# Designing a minibinder for an HD domain-containing protein

The target is an HD domain-containing protein from the Patescibacteria group.

Target sequence: MGNIELNPVKLGDLEVGWWKAHNDKDKPRMAQLLIEHNVALYGFAPEEAQEALKSLVQGVNYHDTREWDKAVEVTTSYYQKIKDKTGLGFDPKEVAKLEVGWWKLHDELEENPDKTRLAETFAKLYATQFGIGVEKMTKAGKLKAEATREHDLAEKSGTPEDEVENHWDKANQLLIEFYSELKTAIGG

Starting binder sequence: MTIKELLERVAELLEEFGDEDREDFEEFFVEVMEEMPGKDDSEVVEAIKRVLIVLELAPYIPYF

Predicted starting complex, target first:
Amino acid sequence: MGNIELNPVKLGDLEVGWWKAHNDKDKPRMAQLLIEHNVALYGFAPEEAQEALKSLVQGVNYHDTREWDKAVEVTTSYYQKIKDKTGLGFDPKEVAKLEVGWWKLHDELEENPDKTRLAETFAKLYATQFGIGVEKMTKAGKLKAEATREHDLAEKSGTPEDEVENHWDKANQLLIEFYSELKTAIGG
Amino acid sequence: MTIKELLERVAELLEEFGDEDREDFEEFFVEVMEEMPGKDDSEVVEAIKRVLIVLELAPYIPYF
């Protein structure tokens, strides 16, 4: 499983943290938390995480302009750096397609309450990335899709202010559970 | 690099940003530096290096 040792509470807190920073349009804090998240998840040095993340963020920019082939191309570079750092055996292009694929699917599903397809895509993404059977990631895929839904509810225009923080808290707990399932599935 | 050289690099990066980003990035830098009283030089150097790493990623983050 490479040299990855997961701390689920730390990873969940960092990810909700940069989700919140993004929602607040706080670029320096988002960048800081993204870097820390990639250091914690993949074992990058901070400057290595920063360089890798330039590719991921460029992929998101291409997705936002609906240039999906370019989004996959630059996201492949991100996953190549992860592969090089971790020694994992995945195909970076295959994982990048799954990454961009769930961005596209998430947008297509918008207000659709059935997130089953999103959960399946997350399960396949992490199973492929970590080289394990997709059946071991079914629960984790659902947890990540549910966390994404809570994130979306927290950001949705019209959500009562007292409910916004409740949605962020639920997203945080679901991400901690997601990383706990991932840790168990990869044997760490 | 000396602390002076690192601070000059931060100033150079901040001058390259648009007005909206510069205000946010300056606030971030000030928050980090406000934690430095009482730290030794090596701790201050590492803190400023982390500021530089963040400042070189943050401009690429898309607005929404």

All structures here are computed, and every gain, loss or tie in binding is a prediction rather than a measurement.

## The third helix and the tail

The first design combines I53K, Y60T and P62L. In the starting binder, Ile53 rests against the target's Pro46, Glu47 and Gln50, Tyr60 against its Lys54, and Pro62 against its Asn61. Predicted binding is far weaker, so the starting binder remains the incumbent. Lys53 loses Gln50, although Thr60 adds the target's Val57 and Leu62 makes a backbone hydrogen bond to its Lys27. A charge at 53 may be unwelcome, but any of these mutations could be responsible.

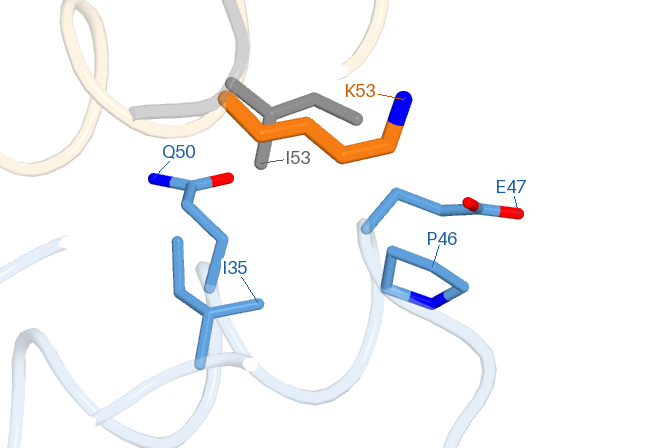
I53K near the target's Ile35, Pro46, Glu47 and Gln50, with the old side chain gray, the new one orange and target residues blue. In every panel, a dashed line is a polar contact in that particular model; the description keeps to bonds found in a majority of the models.

I61M changes a tail residue that touches the target's Lys27, Met30 and Ala31 and forms a backbone hydrogen bond to Lys27. The mutation is expected to enhance affinity, and this design becomes the incumbent. Met61 keeps the same neighbors without the hydrogen bond, while the binder's Phe64 gains Lys27 and Met30. Flexible, unbranched methionine probably lets the tail settle more comfortably.

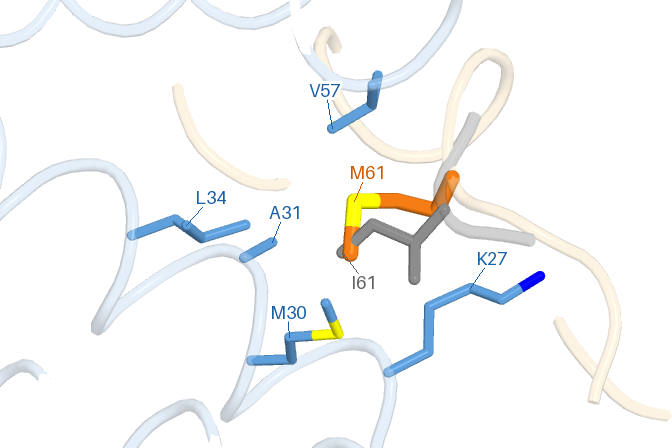
I61M with the target's Lys27, Met30, Ala31, Leu34 and Val57.

M61Q puts an amide where methionine meets those same target residues. The design ranks lower, and Met61 stays. Gln61 hydrogen-bonds to the backbone of Lys27 but lets go of Met30 and Ala31. Since glutamine and methionine are similar in length, the site appears to prefer nonpolar character.

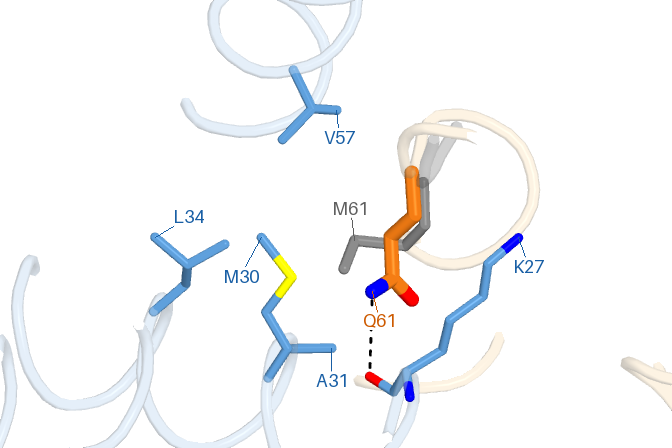
M61Q beside the target's Lys27, Met30, Ala31, Leu34 and Val57.

## Aromatic side chains and position 53

F25Q, F28A and E56D come together. In the binder's second helix, Phe25 lies against the target's Lys27 and Pro28, and Phe28 also covers Pro28; Glu56, in the third helix, only grazes the target's Gln50 and Lys54. By the model, this design is far less likely to bind, and it is dropped. It cannot be placed reliably on the target, so its contacts are unknown. Removing the rings around Pro28 is a plausible cause, though nothing isolates it.

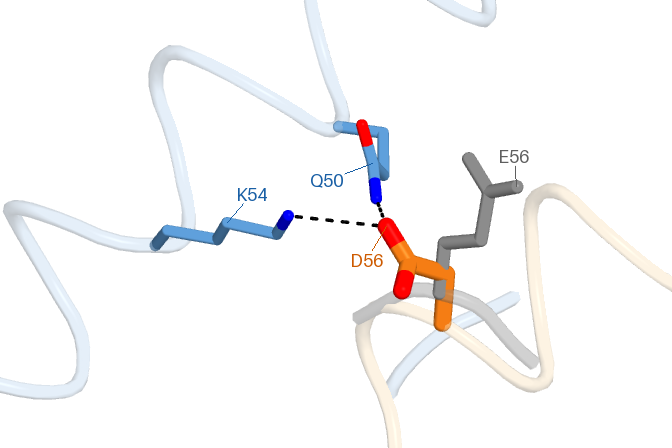
E56D with the target's Gln50 and Lys54.

Y60E replaces a binder tyrosine that leans on the target's Lys54 and Gln58 and makes a backbone hydrogen bond to Asn61. Computed binding goes down, and the incumbent holds. Glu60 retains only the backbone bond. A carboxylate might pair with Lys54, but no such salt bridge appears, and the packing supplied by the ring is lost.

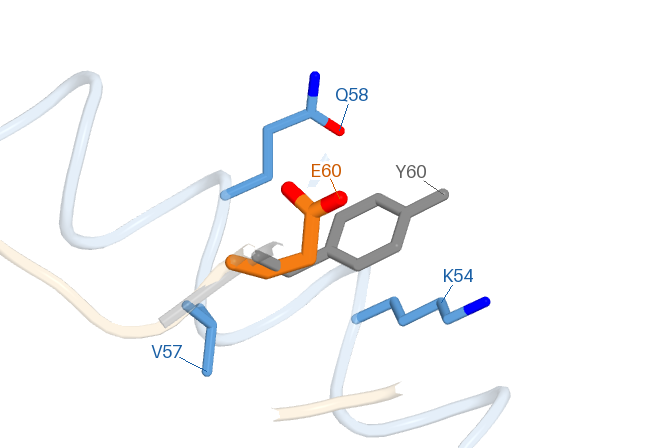
Y60E near the target's Lys54, Val57 and Gln58.

I53V shortens the binder side chain facing the target's Pro46, Glu47 and Gln50. Predicted binding is essentially unchanged, and Ile53 is retained. Valine reaches the same residues and also Ile35, which suggests that this spot tolerates a smaller hydrophobic group.

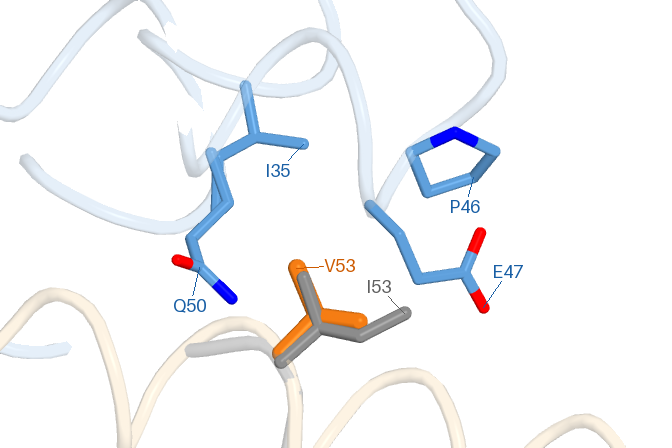
I53V among the target's Ile35, Pro46, Glu47 and Gln50.

F64I alters the binder's last residue, whose ring touches the target's His22, Lys25, Lys27 and Met30. The mutation is expected to reduce affinity and is not kept. Ile64 contacts only His22. Hydrophobicity alone seems insufficient here, as a short, branched side chain cannot span the surface that a flat ring covers.

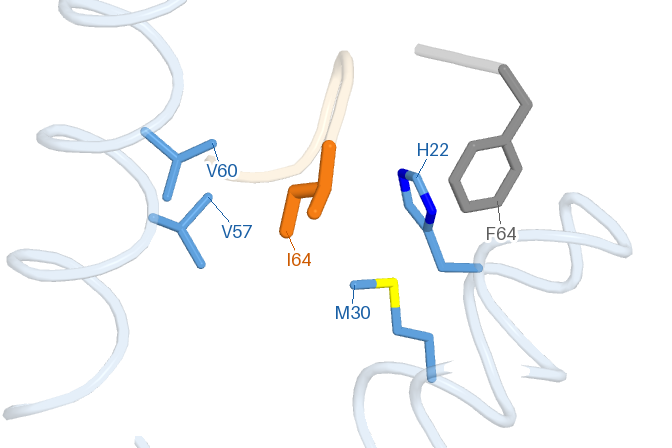
F64I, with the old binder laid onto the new pose, beside the target's His22, Met30, Val57 and Val60.

Y60S returns to the tyrosine lying on the target's Lys54 and Gln58. Predicted binding is weaker, so Tyr60 stays. Like glutamate, serine preserves the backbone bond to Asn61 and gives up the packing. Because an acidic and a neutral replacement behave alike, the missing ring is a likelier explanation than charge.

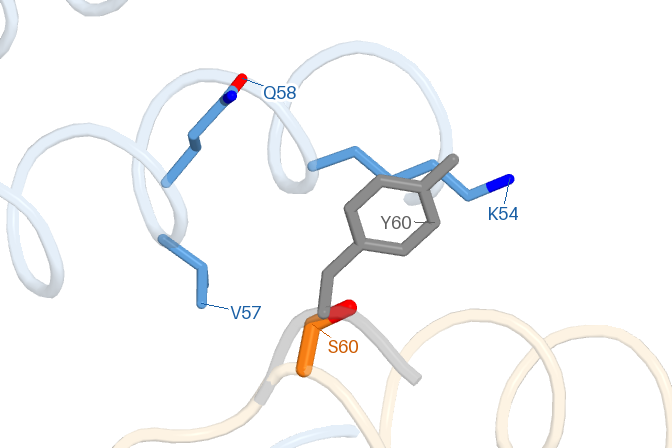
Y60S near the target's Lys54, Val57 and Gln58.

I53L moves the branch point of the side chain that meets the target's Pro46, Glu47 and Gln50. This design ranks higher and takes over as the incumbent. Leu53 keeps those neighbors and adds a backbone hydrogen bond to Gln50, while the binder's Val54 regains contact with the target's Pro28. Leucine suits a helix better than the β-branched isoleucine and valine, and may seat this one more favorably.

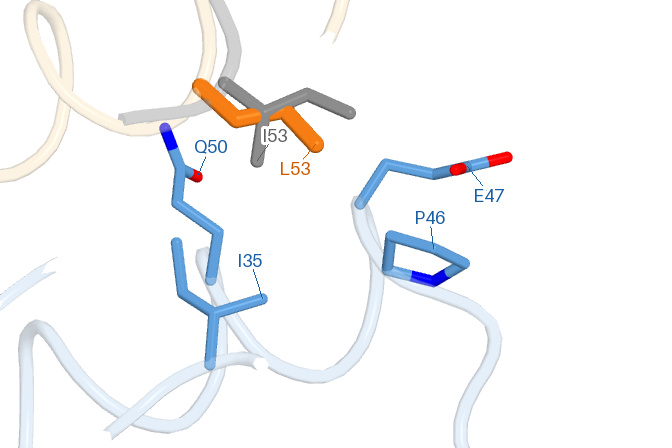
I53L among the target's Ile35, Pro46, Glu47 and Gln50.

## The amino terminus and the helical face

T2N changes a residue near the binder's amino terminus that has no lasting contact with the target. Computed binding stays about level, and the incumbent is unchanged. Asn2 makes no regular contact either, consistent with a neutral polar exchange away from the interface.

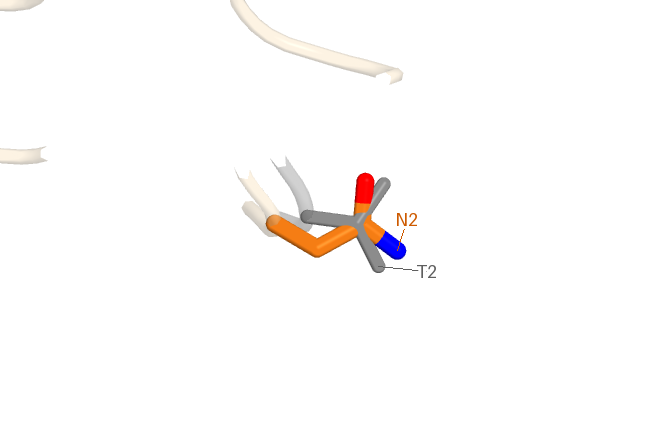
T2N, with no target residue close enough to be drawn.

D24H, R50N and V54A are introduced together. The binder's Asp24 touches the target's Pro28, Val54 touches Pro28 and Gln32, and Arg50 has no consistent partner. Predicted binding is stronger, and all three mutations pass into the new incumbent.

His24 hydrogen-bonds to the target's Asp26, Ala54 sits against Ala31 and Gln32, and Asn50 just brushes Pro46. The binder's Phe28, Leu57 and Ala58 gain the target's Arg29, Gln50 and Lys27, respectively. Meanwhile, the binder's Asp21 loses a salt bridge to Lys27, and Tyr60 leaves Lys54 and Gln58, so that packing is apparently dispensable in this arrangement. Histidine may suit an acidic neighbor better than aspartate does, and alanine may let the helix approach more closely, but the contributions cannot be separated.

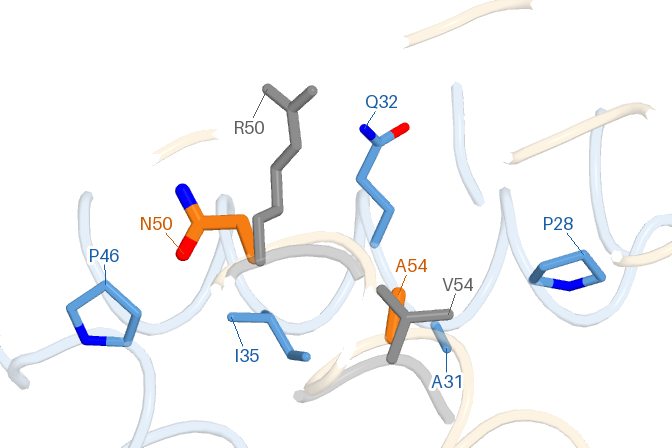
V54A and R50N with the target's Pro28, Ala31, Gln32, Ile35 and Pro46.

F28Y, L57F and A58V each enlarge a binder side chain. Phe28 covers the target's Pro28, Arg29 and Gln32; Leu57 nestles among Ala31, Ile35, Gln50, Leu53 and Lys54; and Ala58 meets Lys27 and Pro28. Computed binding falls sharply, and the incumbent stands.

Tyr28 hydrogen-bonds to Gln32 but leaves Pro28 and Arg29. Phe57 adds the target's Leu34 and Val57, and Val58 keeps the same partners. The binder's His24 and Glu56 lose their hydrogen bonds to Asp26 and Gln50. The extra bulk may disturb a close fit, though no single mutation can be blamed.

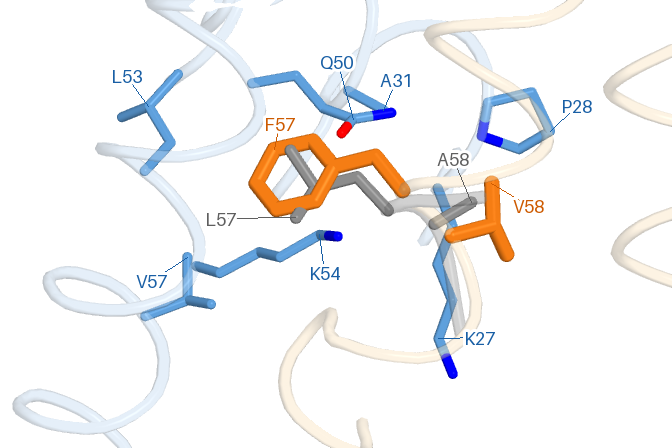
L57F and A58V with the target's Lys27, Pro28, Ala31, Gln50, Leu53, Lys54 and Val57.

The next design carries H24A, E31V and L53I. The binder's His24 bonds to the target's Asp26, Glu31 forms a salt bridge with Arg29, and Leu53 lies on Pro46, Glu47 and Gln50. It ranks far lower and is set aside. Ala24 merely skims Pro28, and Val31 has no stable partner. Ile53 keeps leucine's contacts, including the backbone bond, so that bond alone is unlikely to explain leucine's earlier advantage. The lost polar pairs probably add to the cost of restoring isoleucine.

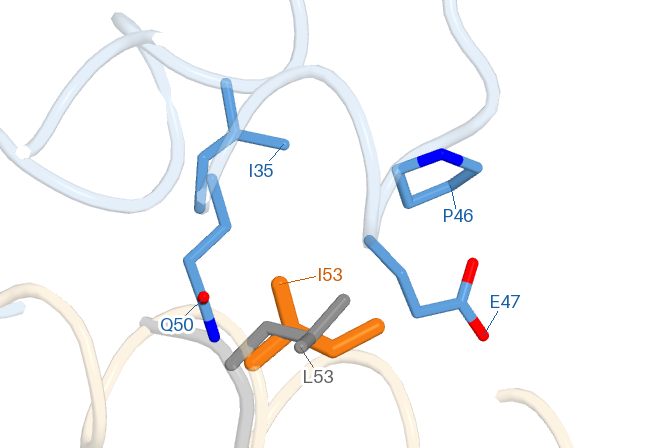
L53I among the target's Ile35, Pro46, Glu47 and Gln50.

F28H swaps the binder ring spanning the target's Pro28, Arg29 and Gln32 for an imidazole. The model finds the design much less likely to bind, and Phe28 remains. His28 touches only Gln32, and the bond from the binder's His24 to Asp26 disappears. This single mutation suggests that the patch needs a nonpolar ring, in keeping with the poor showing of the designs containing alanine or tyrosine here.

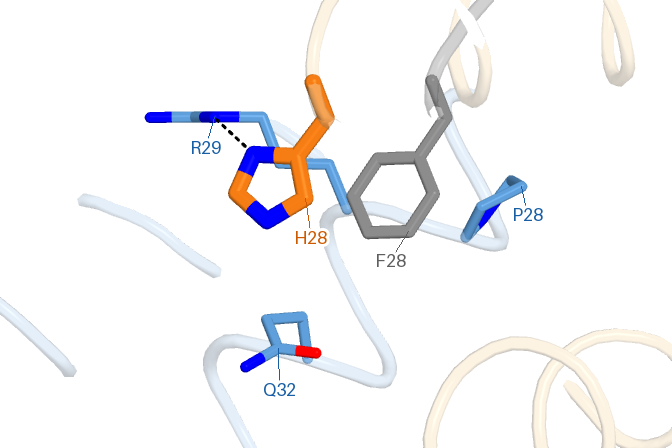
F28H beside the target's Pro28, Arg29 and Gln32.

R22L changes a residue in the binder's second helix with no persistent target contact. Predicted binding is weaker, and the mutation is discarded. Leu22 does not engage the target either, but the nearby His24 loses its bond to Asp26. Direct contacts do not explain the result; the arginine may help hold this end of the helix in place.

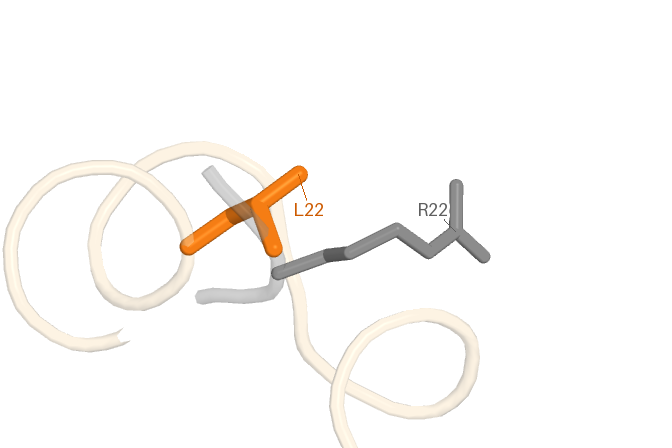
R22L, with no target residue close enough to be drawn.

## What this target wants from a binder

The best design carries D24H, R50N, I53L, V54A and I61M. It ranks far above the starting binder, and its interface is predicted with confidence.

Final binder sequence: MTIKELLERVAELLEEFGDEDREHFEEFFVEVMEEMPGKDDSEVVEAIKNVLLALELAPYMPYF

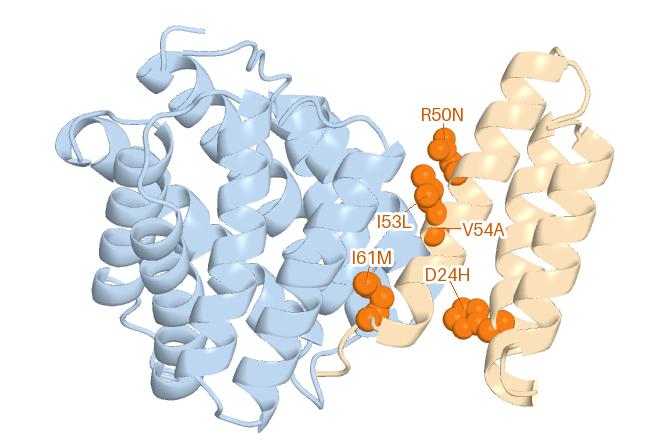
The whole final complex, with the target pale blue, the binder pale orange and side chains that differ from the start as orange spheres.

The predictions favor nonpolar packing along the target's surface from Lys27 to Ile35 and from Pro46 to Val60. In the binder's second helix, Phe25 and Phe28 cover Pro28, with the clearest evidence for phenylalanine at 28. In the third, leucine is preferred at 53, against Pro46, Glu47 and Gln50, while Leu57 lies between the target's helices, flanked by small alanines at 54 and 58. The tail does best with flexible, hydrophobic methionine at 61 and an aromatic ring at 64, near His22. Tyrosine outranks glutamate and serine at 60, although it makes no steady contact in the final complex.

Polar pairs border this core: the binder's His24, Glu31, Glu56 and Tyr63 meet the target's Asp26, Arg29, Gln50 and Lys27, respectively. None is tested alone, nor are the residues at 25, 54, 57 and 58.

The predictions argue against polar replacements at 28 and 61, removing the rings at 60 and 64, and enlarging 28, 57 and 58 together. They also favor keeping Arg22, since even a residue that does not touch the target can affect computed binding.